# Reshaping a nanobody against an Exiguobacterium DinB-like protein

The target, a DinB-like domain-containing protein: MTDWQQALDRHVGVGVRTTRDLIRLIQPEDWDKRPISGKRSVYEVAVHLAVLLEADLRIATGATADEMAQFYAVPVLPEQLVDRLDQSWQYYQDRLMADFSTETTYWGVTDSTTGWLLEAAVHLYHHRSQLLDYLNLLGYDIKLDLFE

The starting nanobody: QVQLQESGGGLVQAGGSLRLSCAASGRTLFLEAMGWFRQAPGKEREFVAAIHLDDDSTKYVDSVKGRFTISRDNSKNTVYLEMNSLKPEDTAVYYCGATPLFGRGLERSKAYAYWGQGTQVTVSS

Folding the sequences together gives this model.
């Protein structure tokens, strides 16, 4: 395992753990709330987080728009979100540990395997921050440990 | 599962203004961005503008900067293109696109998974 594979495994692993922690804190009455008008609900951000590592890599490896529509159509209940997130994390880890160095095209965008893995990682952290802010706006007192 | 419907096209004199709308419906919660493209007769589809749905950050092709504004309605899955100081070379069919693609490539039409049917904009001299 290369240095960049070790770094992504560690940082994405922290992102997944902290996302799992946030999801577990969500109270039943808060799932349908929209803390920012016109944006995703708490549930919608959480389900997006739960699938995005897998979704991004399926797209990066050639999934068509129809295949992704089918992927996104599968419902995920709030009580299933942690398991779904862990499934997406396993999907990501399997690709991170594969000995891939080929370029792929993502609906008109071409990048290396490393580029797509990194983009999925930053995508996770983007929406993790959104979920954290949502819960803080709802009055949760959350202190996130970014490194452990 | 995502449907896009454009509206607001029409005929306008040079220097005039138009506002295009694009309404998204269906399973929109996974969309990351929406954008506008245009296609003049005999030409390829050209990027015009895009907006990221989480933070409303925007990108424009140079030829429309300062004249066109992309925006969205926070209470609806609707994006707008305000077109001011219109020129005859802005004449085209304008298409709305939407994508679950995060981060980049929004100026490329192939980055968009869903498309509307288009609305005609004609700018007379």
């Amino acid at each position: 395992m290369t240095d960049w594979q070790q770094a992504l495994d560690r940082h994405v692993g922290v992102g997944v753990r902290t996302t799992r922690d946030l999801i577990r804190l969500i109270q039943p009455e808060d799932w349908d709330k929209r803390p920012i008008s016109g944006k995703r609900s708490v549930y919608e951000v959480a389900v997006h987080l739960a699938v995005l590592l897998e979704a991004d890599l399926r797209i990066a490896t050639g999934a068509t728009a129809d295949e992704m529509a089918q992927f996104y159509a599968v419902p995920v209940l709030p009580e299933q979100l942690v398991d779904r997130l862990d499934q997406s994390w396993q999907y990501y880890q399997d690709r991170l540990m594969a000995d891939f160095s080929t370029e792929t095209t993502y609906w008109g965008v071409t990048d290396s395997t490393t580029g797509w893995l990194l983009e999925a990682a930053v995508h996770l952290y983007h929406h993790r921050s959104q979920l954290l802010d949502y819960l803080n706006l709802l009055g949760y007192d959350i202190k996130l440990d970014l490194f452990e | 599962q995502v449907q896009l419907q454009e509206s607001g096209g029409g005929l306008v004199q040079a220097g005039g203004s138009l506002r295009l709308s694009c309404a998204a419906s269906g399973r929109t919660l996974f969309l990351e961005a929406m954008g506008w493209f245009r296609q003049a007769p005999g030409k390829e589809r050209e990027f015009v503008a895009a907006i990221h749905l989480d933070d409303d950050s925007t990108k424009y092709v140079d030829s429309v900067k300062g004249r066109f504004t992309i925006s969205r309605d926070n209470s609806k899955n609707t994006v707008y293109l305000e077109m001011n100081s219109l020129k005859p070379e802005d004449t085209a069919v304008y298409y709305c696109g939407a994508t679950p693609l995060f981060g980049r490539g929004l100026e490329r039409s192939k980055a968009y998974a869903y498309w509307g049917q288009g609305t005609q904009v004609t700018v007379s001299s």

The site combines the target's helical surface, including His48, Tyr72, His123 and His127, with loops carrying Lys39, Arg40 and Trp107. All three nanobody CDR loops touch it. Numbering is sequential along each chain, with no antibody scheme. Every structure and effect described here is computed rather than measured.

## 1. D54S and G103R

Q: How do D54S and G103R affect the thermodynamic favourability of binding?

A: It is predicted to go down. In CDR2, Asp54 forms a salt bridge with target Arg40 and hydrogen bonds with His126, His127 and Gln130; serine keeps none of these. CDR3's new Arg103 pairs with target Glu119, but the pose shifts. The lost polar network may outweigh the new charge pair.

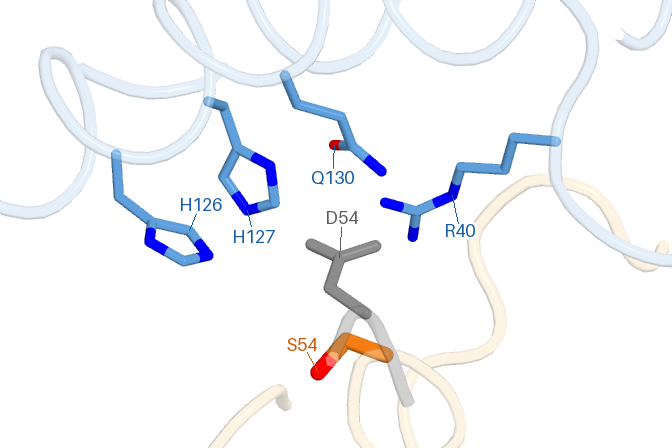
D54S beside target Arg40, His126, His127 and Gln130, with the old side chain gray, the new one orange and target residues blue. Dashes in these pictures mark polar contacts in a single prediction; the text counts only contacts that most of the models share.

## 2. G103K and K110L

Q: Is it true that G103K with K110L would impair recognition of the target?

A: True, predicted recognition is severely impaired. In CDR3, Lys103 finds no stable partner, and Leu110 gives up lysine's contact with target Gly108. Binder Glu32 gains a salt bridge to target Arg40 but loses hydrogen bonds to His123 and His127, which may contribute.

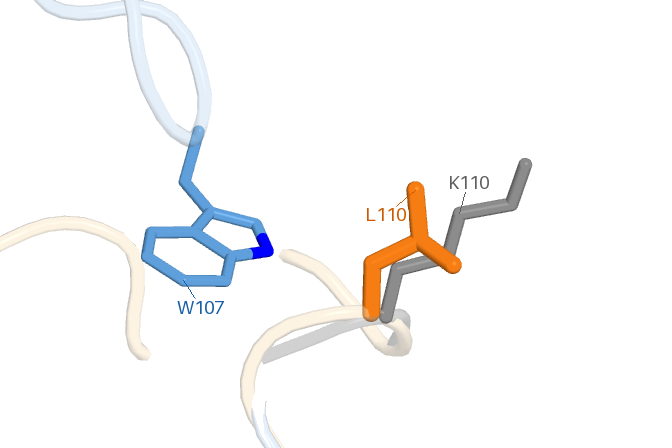
K110L near target Trp107, with the old binder overlaid on the new pose.

## 3. E32L and D54K

Q: Does binding rise after E32L and D54K?

A: No, predicted binding falls steeply. In CDR1, leucine cannot reproduce Glu32's hydrogen bonds to target His48, His123 and His127. Lys54 puts a positive charge beside target Arg40, and the pose shifts. This basic, histidine-rich patch appears to prefer acidic partners.

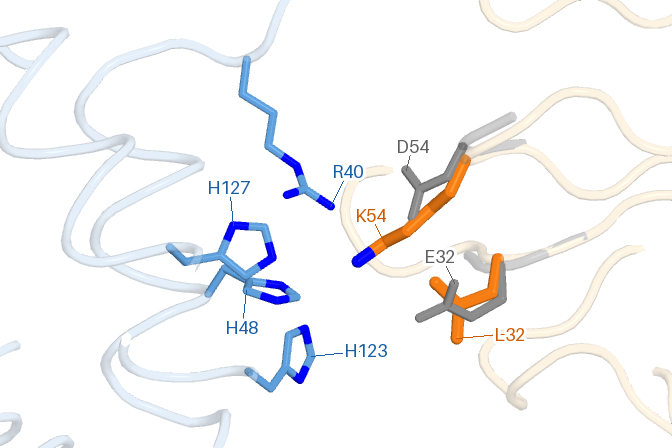
E32L and D54K near target Arg40, His48, His123 and His127, with the old binder overlaid on the new pose.

## 4. L29I and L101W

Q: Is the L29I, L101W mutant a tighter or looser binder than the current lead?

A: Looser, as modelled. CDR1's Ile29 keeps leucine's contacts and adds target Val47, while CDR3's larger Trp101 reaches target Ile59. However, binder Ala111 loses its backbone hydrogen bond to target Trp107, so the added packing may come at the expense of loop fit.

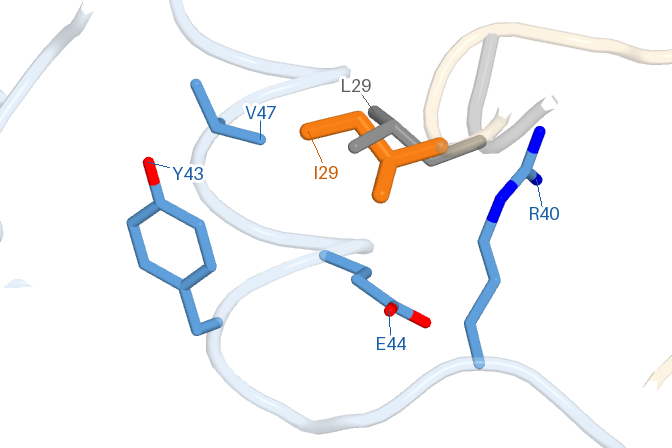
L29I beside target Arg40, Tyr43, Glu44 and Val47.

## 5. R27I

Q: Is binding better after R27I, or not?

A: Not better; predicted binding is about the same. This CDR1 position loses its hydrogen bond to the backbone of target Tyr72 but still rests against Ala73, suggesting that the bond adds little. The starting design remains the current lead.

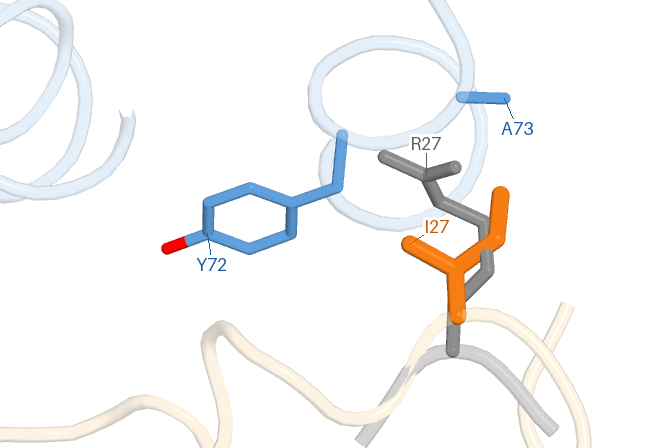
R27I beside target Tyr72 and Ala73.

## 6. P100Y

Q: Would P100Y count as an affinity-maturing change?

A: Yes, predicted affinity improves. In CDR3, Pro100 touches target Tyr72 and Trp107; tyrosine keeps both and adds Met68. Its larger ring probably covers this hydrophobic surface better, outweighing hydrogen bonds lost elsewhere. This mutant becomes the current lead.

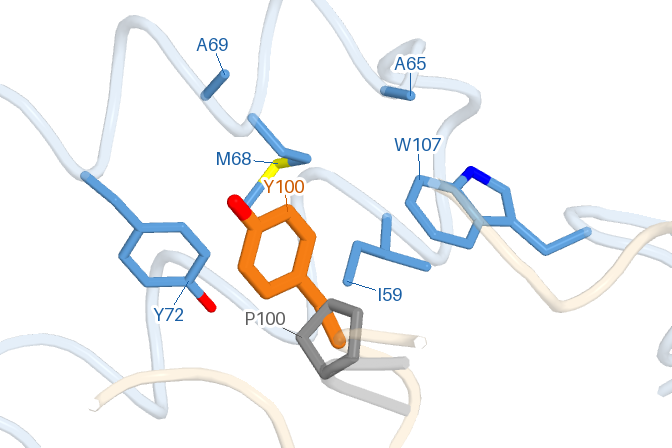
P100Y among target Ile59, Met68, Tyr72 and Trp107.

## 7. L53V and K110T

Q: What happens to the favourability of binding with L53V and K110T?

A: It goes down in the prediction. CDR2 position 53 and CDR3 position 110 only graze the target before and after, so the contacts do not explain the decline.

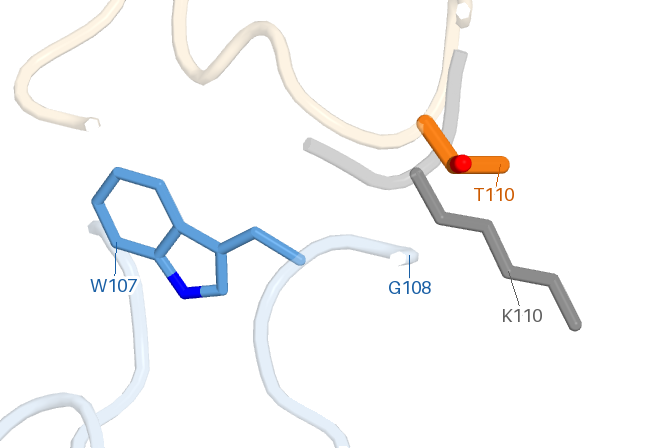
K110T near target Trp107 and Gly108.

## 8. L29F

Q: L29F would impair recognition of the target. True?

A: Not true; predicted recognition stays roughly steady. Phe29 keeps leucine's backbone hydrogen bond to target Arg40 and its contact with Glu44. It also reaches target Val47, without evident benefit, and the current lead stands.

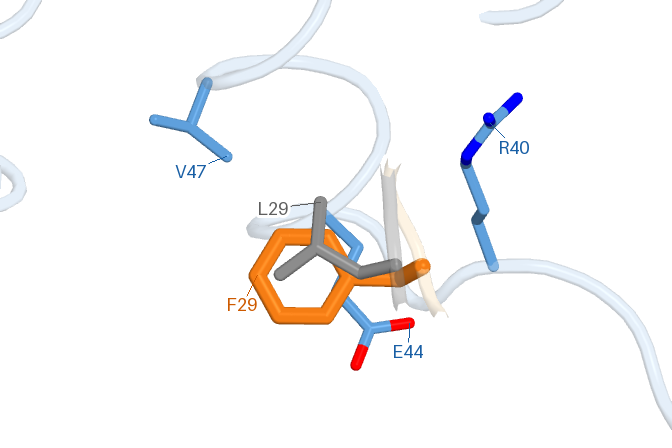
L29F beside target Arg40, Glu44 and Val47.

## 9. L29F and A113F

Q: Does binding rise when L29F is combined with A113F?

A: Yes, it is predicted to rise. Phe29 again adds target Val47. In CDR3, Phe113 keeps alanine's contacts with target Ala65 and Trp107 and extends to Ile59. Because L29F alone is neutral, the gain points to Phe113 filling hydrophobic space, possibly with help from Phe29. Both changes join the current lead.

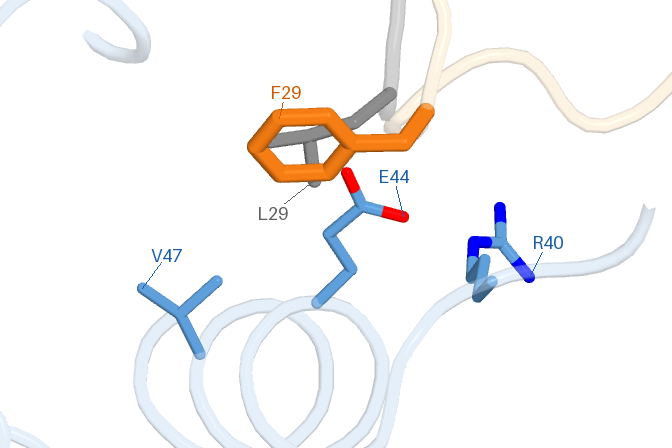
L29F in the double mutant, with target Arg40, Glu44 and Val47.

## 10. F30V and Y112S

Q: Relative to the current lead, is the F30V, Y112S mutant tighter or looser?

A: Much looser, by prediction. CDR1's Phe30 lies against target Val47, His48, Val51 and Tyr72, whereas valine retains only Tyr72. In CDR3, Ser112 contacts target Trp107, which Tyr112 only brushes. Two aromatic rings disappear together, so neither change can take the blame alone.

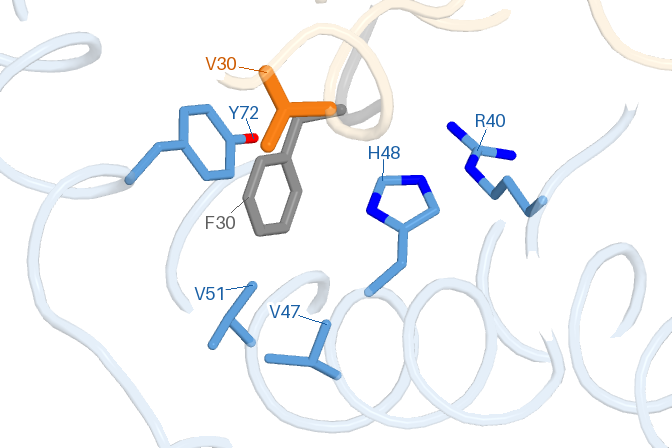
F30V among target Val47, His48, Val51 and Tyr72.

## 11. R27I and F30A

Q: Is binding better with R27I and F30A, or not?

A: Better, the prediction says. Ile27 trades arginine's hydrogen bond for packing against target Tyr72 and Ala73. Ala30 keeps only target Tyr72, but binder Phe29 now reaches target His48 and Tyr72, plausibly using the vacated space. Both changes are carried forward, though neither is tested alone on this background. Since Phe30 proves dispensable here, the previous decline may reflect Y112S or valine's branched shape.

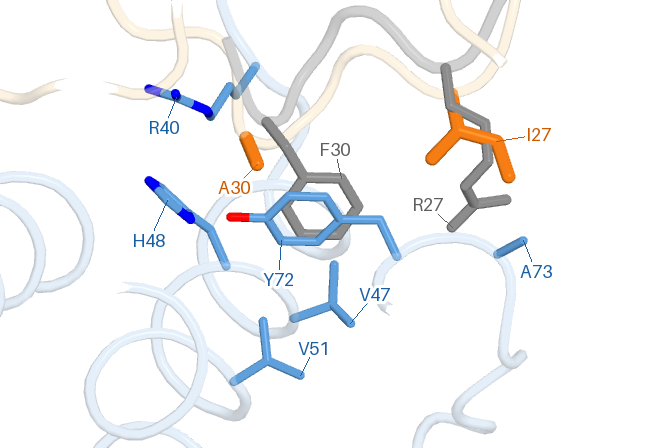
R27I and F30A near target Val47, His48, Val51, Tyr72 and Ala73.

## 12. F29M and A111I

Q: Would F29M with A111I mature affinity?

A: No, the pair sharply erodes predicted affinity. Met29 touches target Tyr43, Glu44 and Val47, but loses His48, Val51, Tyr72 and the backbone hydrogen bond to Arg40. CDR3 position 111 hardly meets target Trp107 either way. A flexible chain may be a poor substitute for the ring, although A111I could also act indirectly.

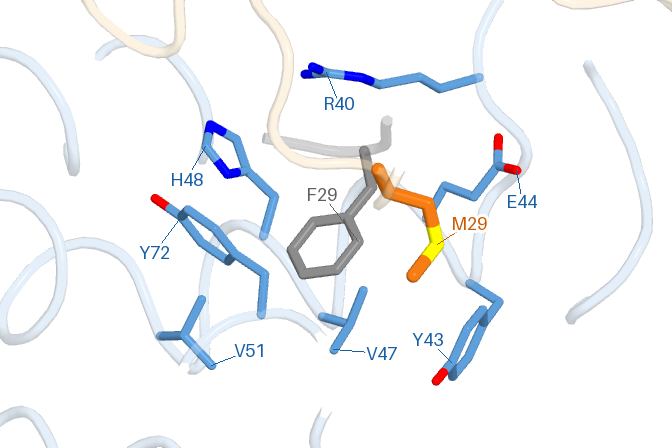
F29M among target Arg40, Tyr43, Val47, His48, Val51 and Tyr72.

## 13. R104G

Q: How does R104G affect the favourability of binding?

A: It is essentially unaffected, as computed. CDR3's Arg104 touches target Val109 and forms salt bridges with Asp111 and Glu119; glycine makes no lasting contact. Those bridges may barely repay the cost of removing water from the charges. The current lead stays.

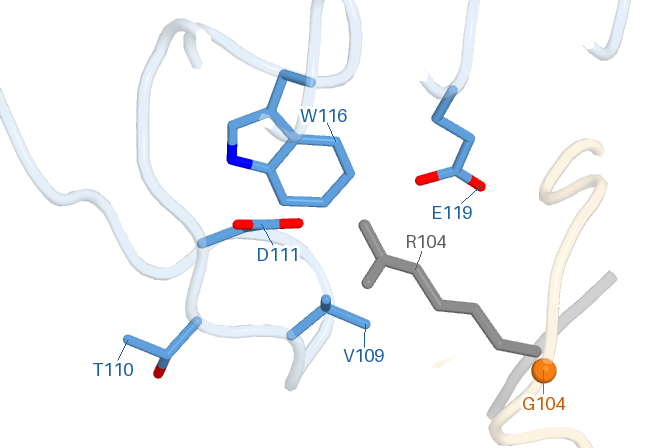
R104G near target Val109, Asp111, Trp116 and Glu119.

## 14. F102M and Y112N

Q: Is it true that F102M and Y112N would impair recognition?

A: True, and the predicted loss is large. CDR3's Phe102 covers target Val122, His123 and His126, while methionine keeps only His123. Asn112 gains contact with target Trp107, but binder Glu32 loses its hydrogen bond to target His127. Lost packing may matter; so may Tyr112, perhaps as a support for the loop, since both mutants replacing it fare far worse.

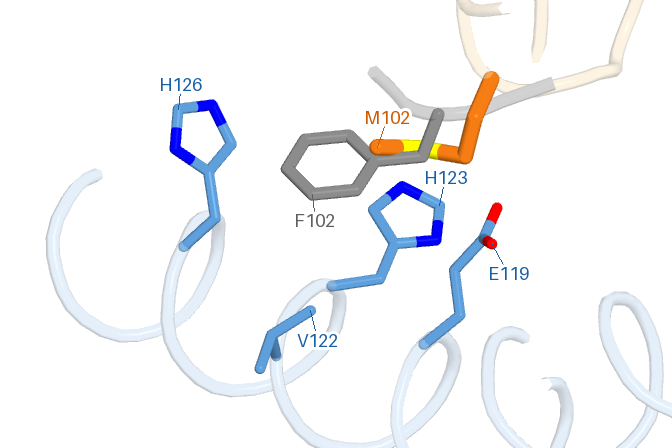
F102M beside target Glu119, Val122, His123 and His126.

## 15. R104V

Q: Does the R104V mutant bind more tightly or more loosely than the current lead?

A: Neither; predicted affinity is about equal. Valine keeps the contact with target Val109 and drops the salt bridges to Asp111 and Glu119, again suggesting that they are dispensable. The change is not kept.

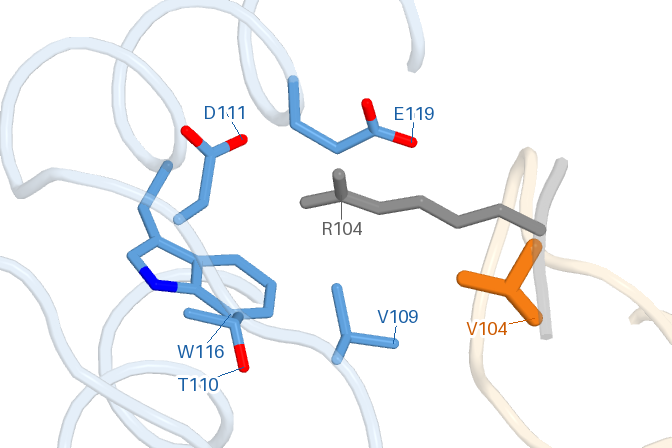
R104V near target Val109, Asp111, Trp116 and Glu119.

## What this target wants from a binder

The best design is mutant 11, which carries R27I, L29F, F30A, P100Y and A113F. It is predicted to bind far better than the starting nanobody, and its interface is modelled with confidence.

Its sequence: QVQLQESGGGLVQAGGSLRLSCAASGITFALEAMGWFRQAPGKEREFVAAIHLDDDSTKYVDSVKGRFTISRDNSKNTVYLEMNSLKPEDTAVYYCGATYLFGRGLERSKAYFYWGQGTQVTVSS

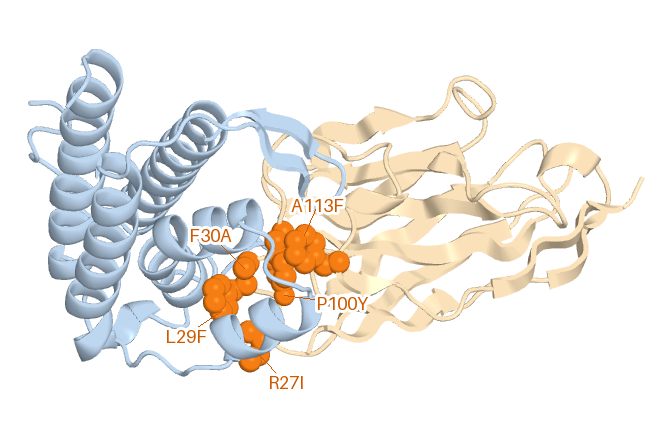
The final complex, with the target pale blue, the binder pale orange and side chains that differ from the start as orange spheres.

The predictions favour an acidic core flanked by aromatic packing. Binder Glu32 and Asp54 both pair with target Arg40 and hydrogen-bond to the histidine-rich patch. On the hydrophobic surface, binder Tyr100 covers target Ile59, Met68 and Tyr72, while binder Phe113 covers target Ile59, Ala65 and Trp107. Binder Phe102 lays another ring across target Val122, His123 and His126.

In CDR1, the favoured arrangement places one aromatic ring against target Val47, His48, Val51 and Tyr72. The best version has binder Phe29 beside a small Ala30 and a hydrophobic Ile27. Binder position 104 is permissive, accepting arginine, glycine or valine.

The predictions argue against removing the binder's acids at 32 and 54, replacing the rings at 29 or 102 with methionine, adding positive charge at 103, or replacing Lys110 or Tyr112 just because they make little contact. Each of these cautions comes from paired changes, so the role of any single residue remains an inference.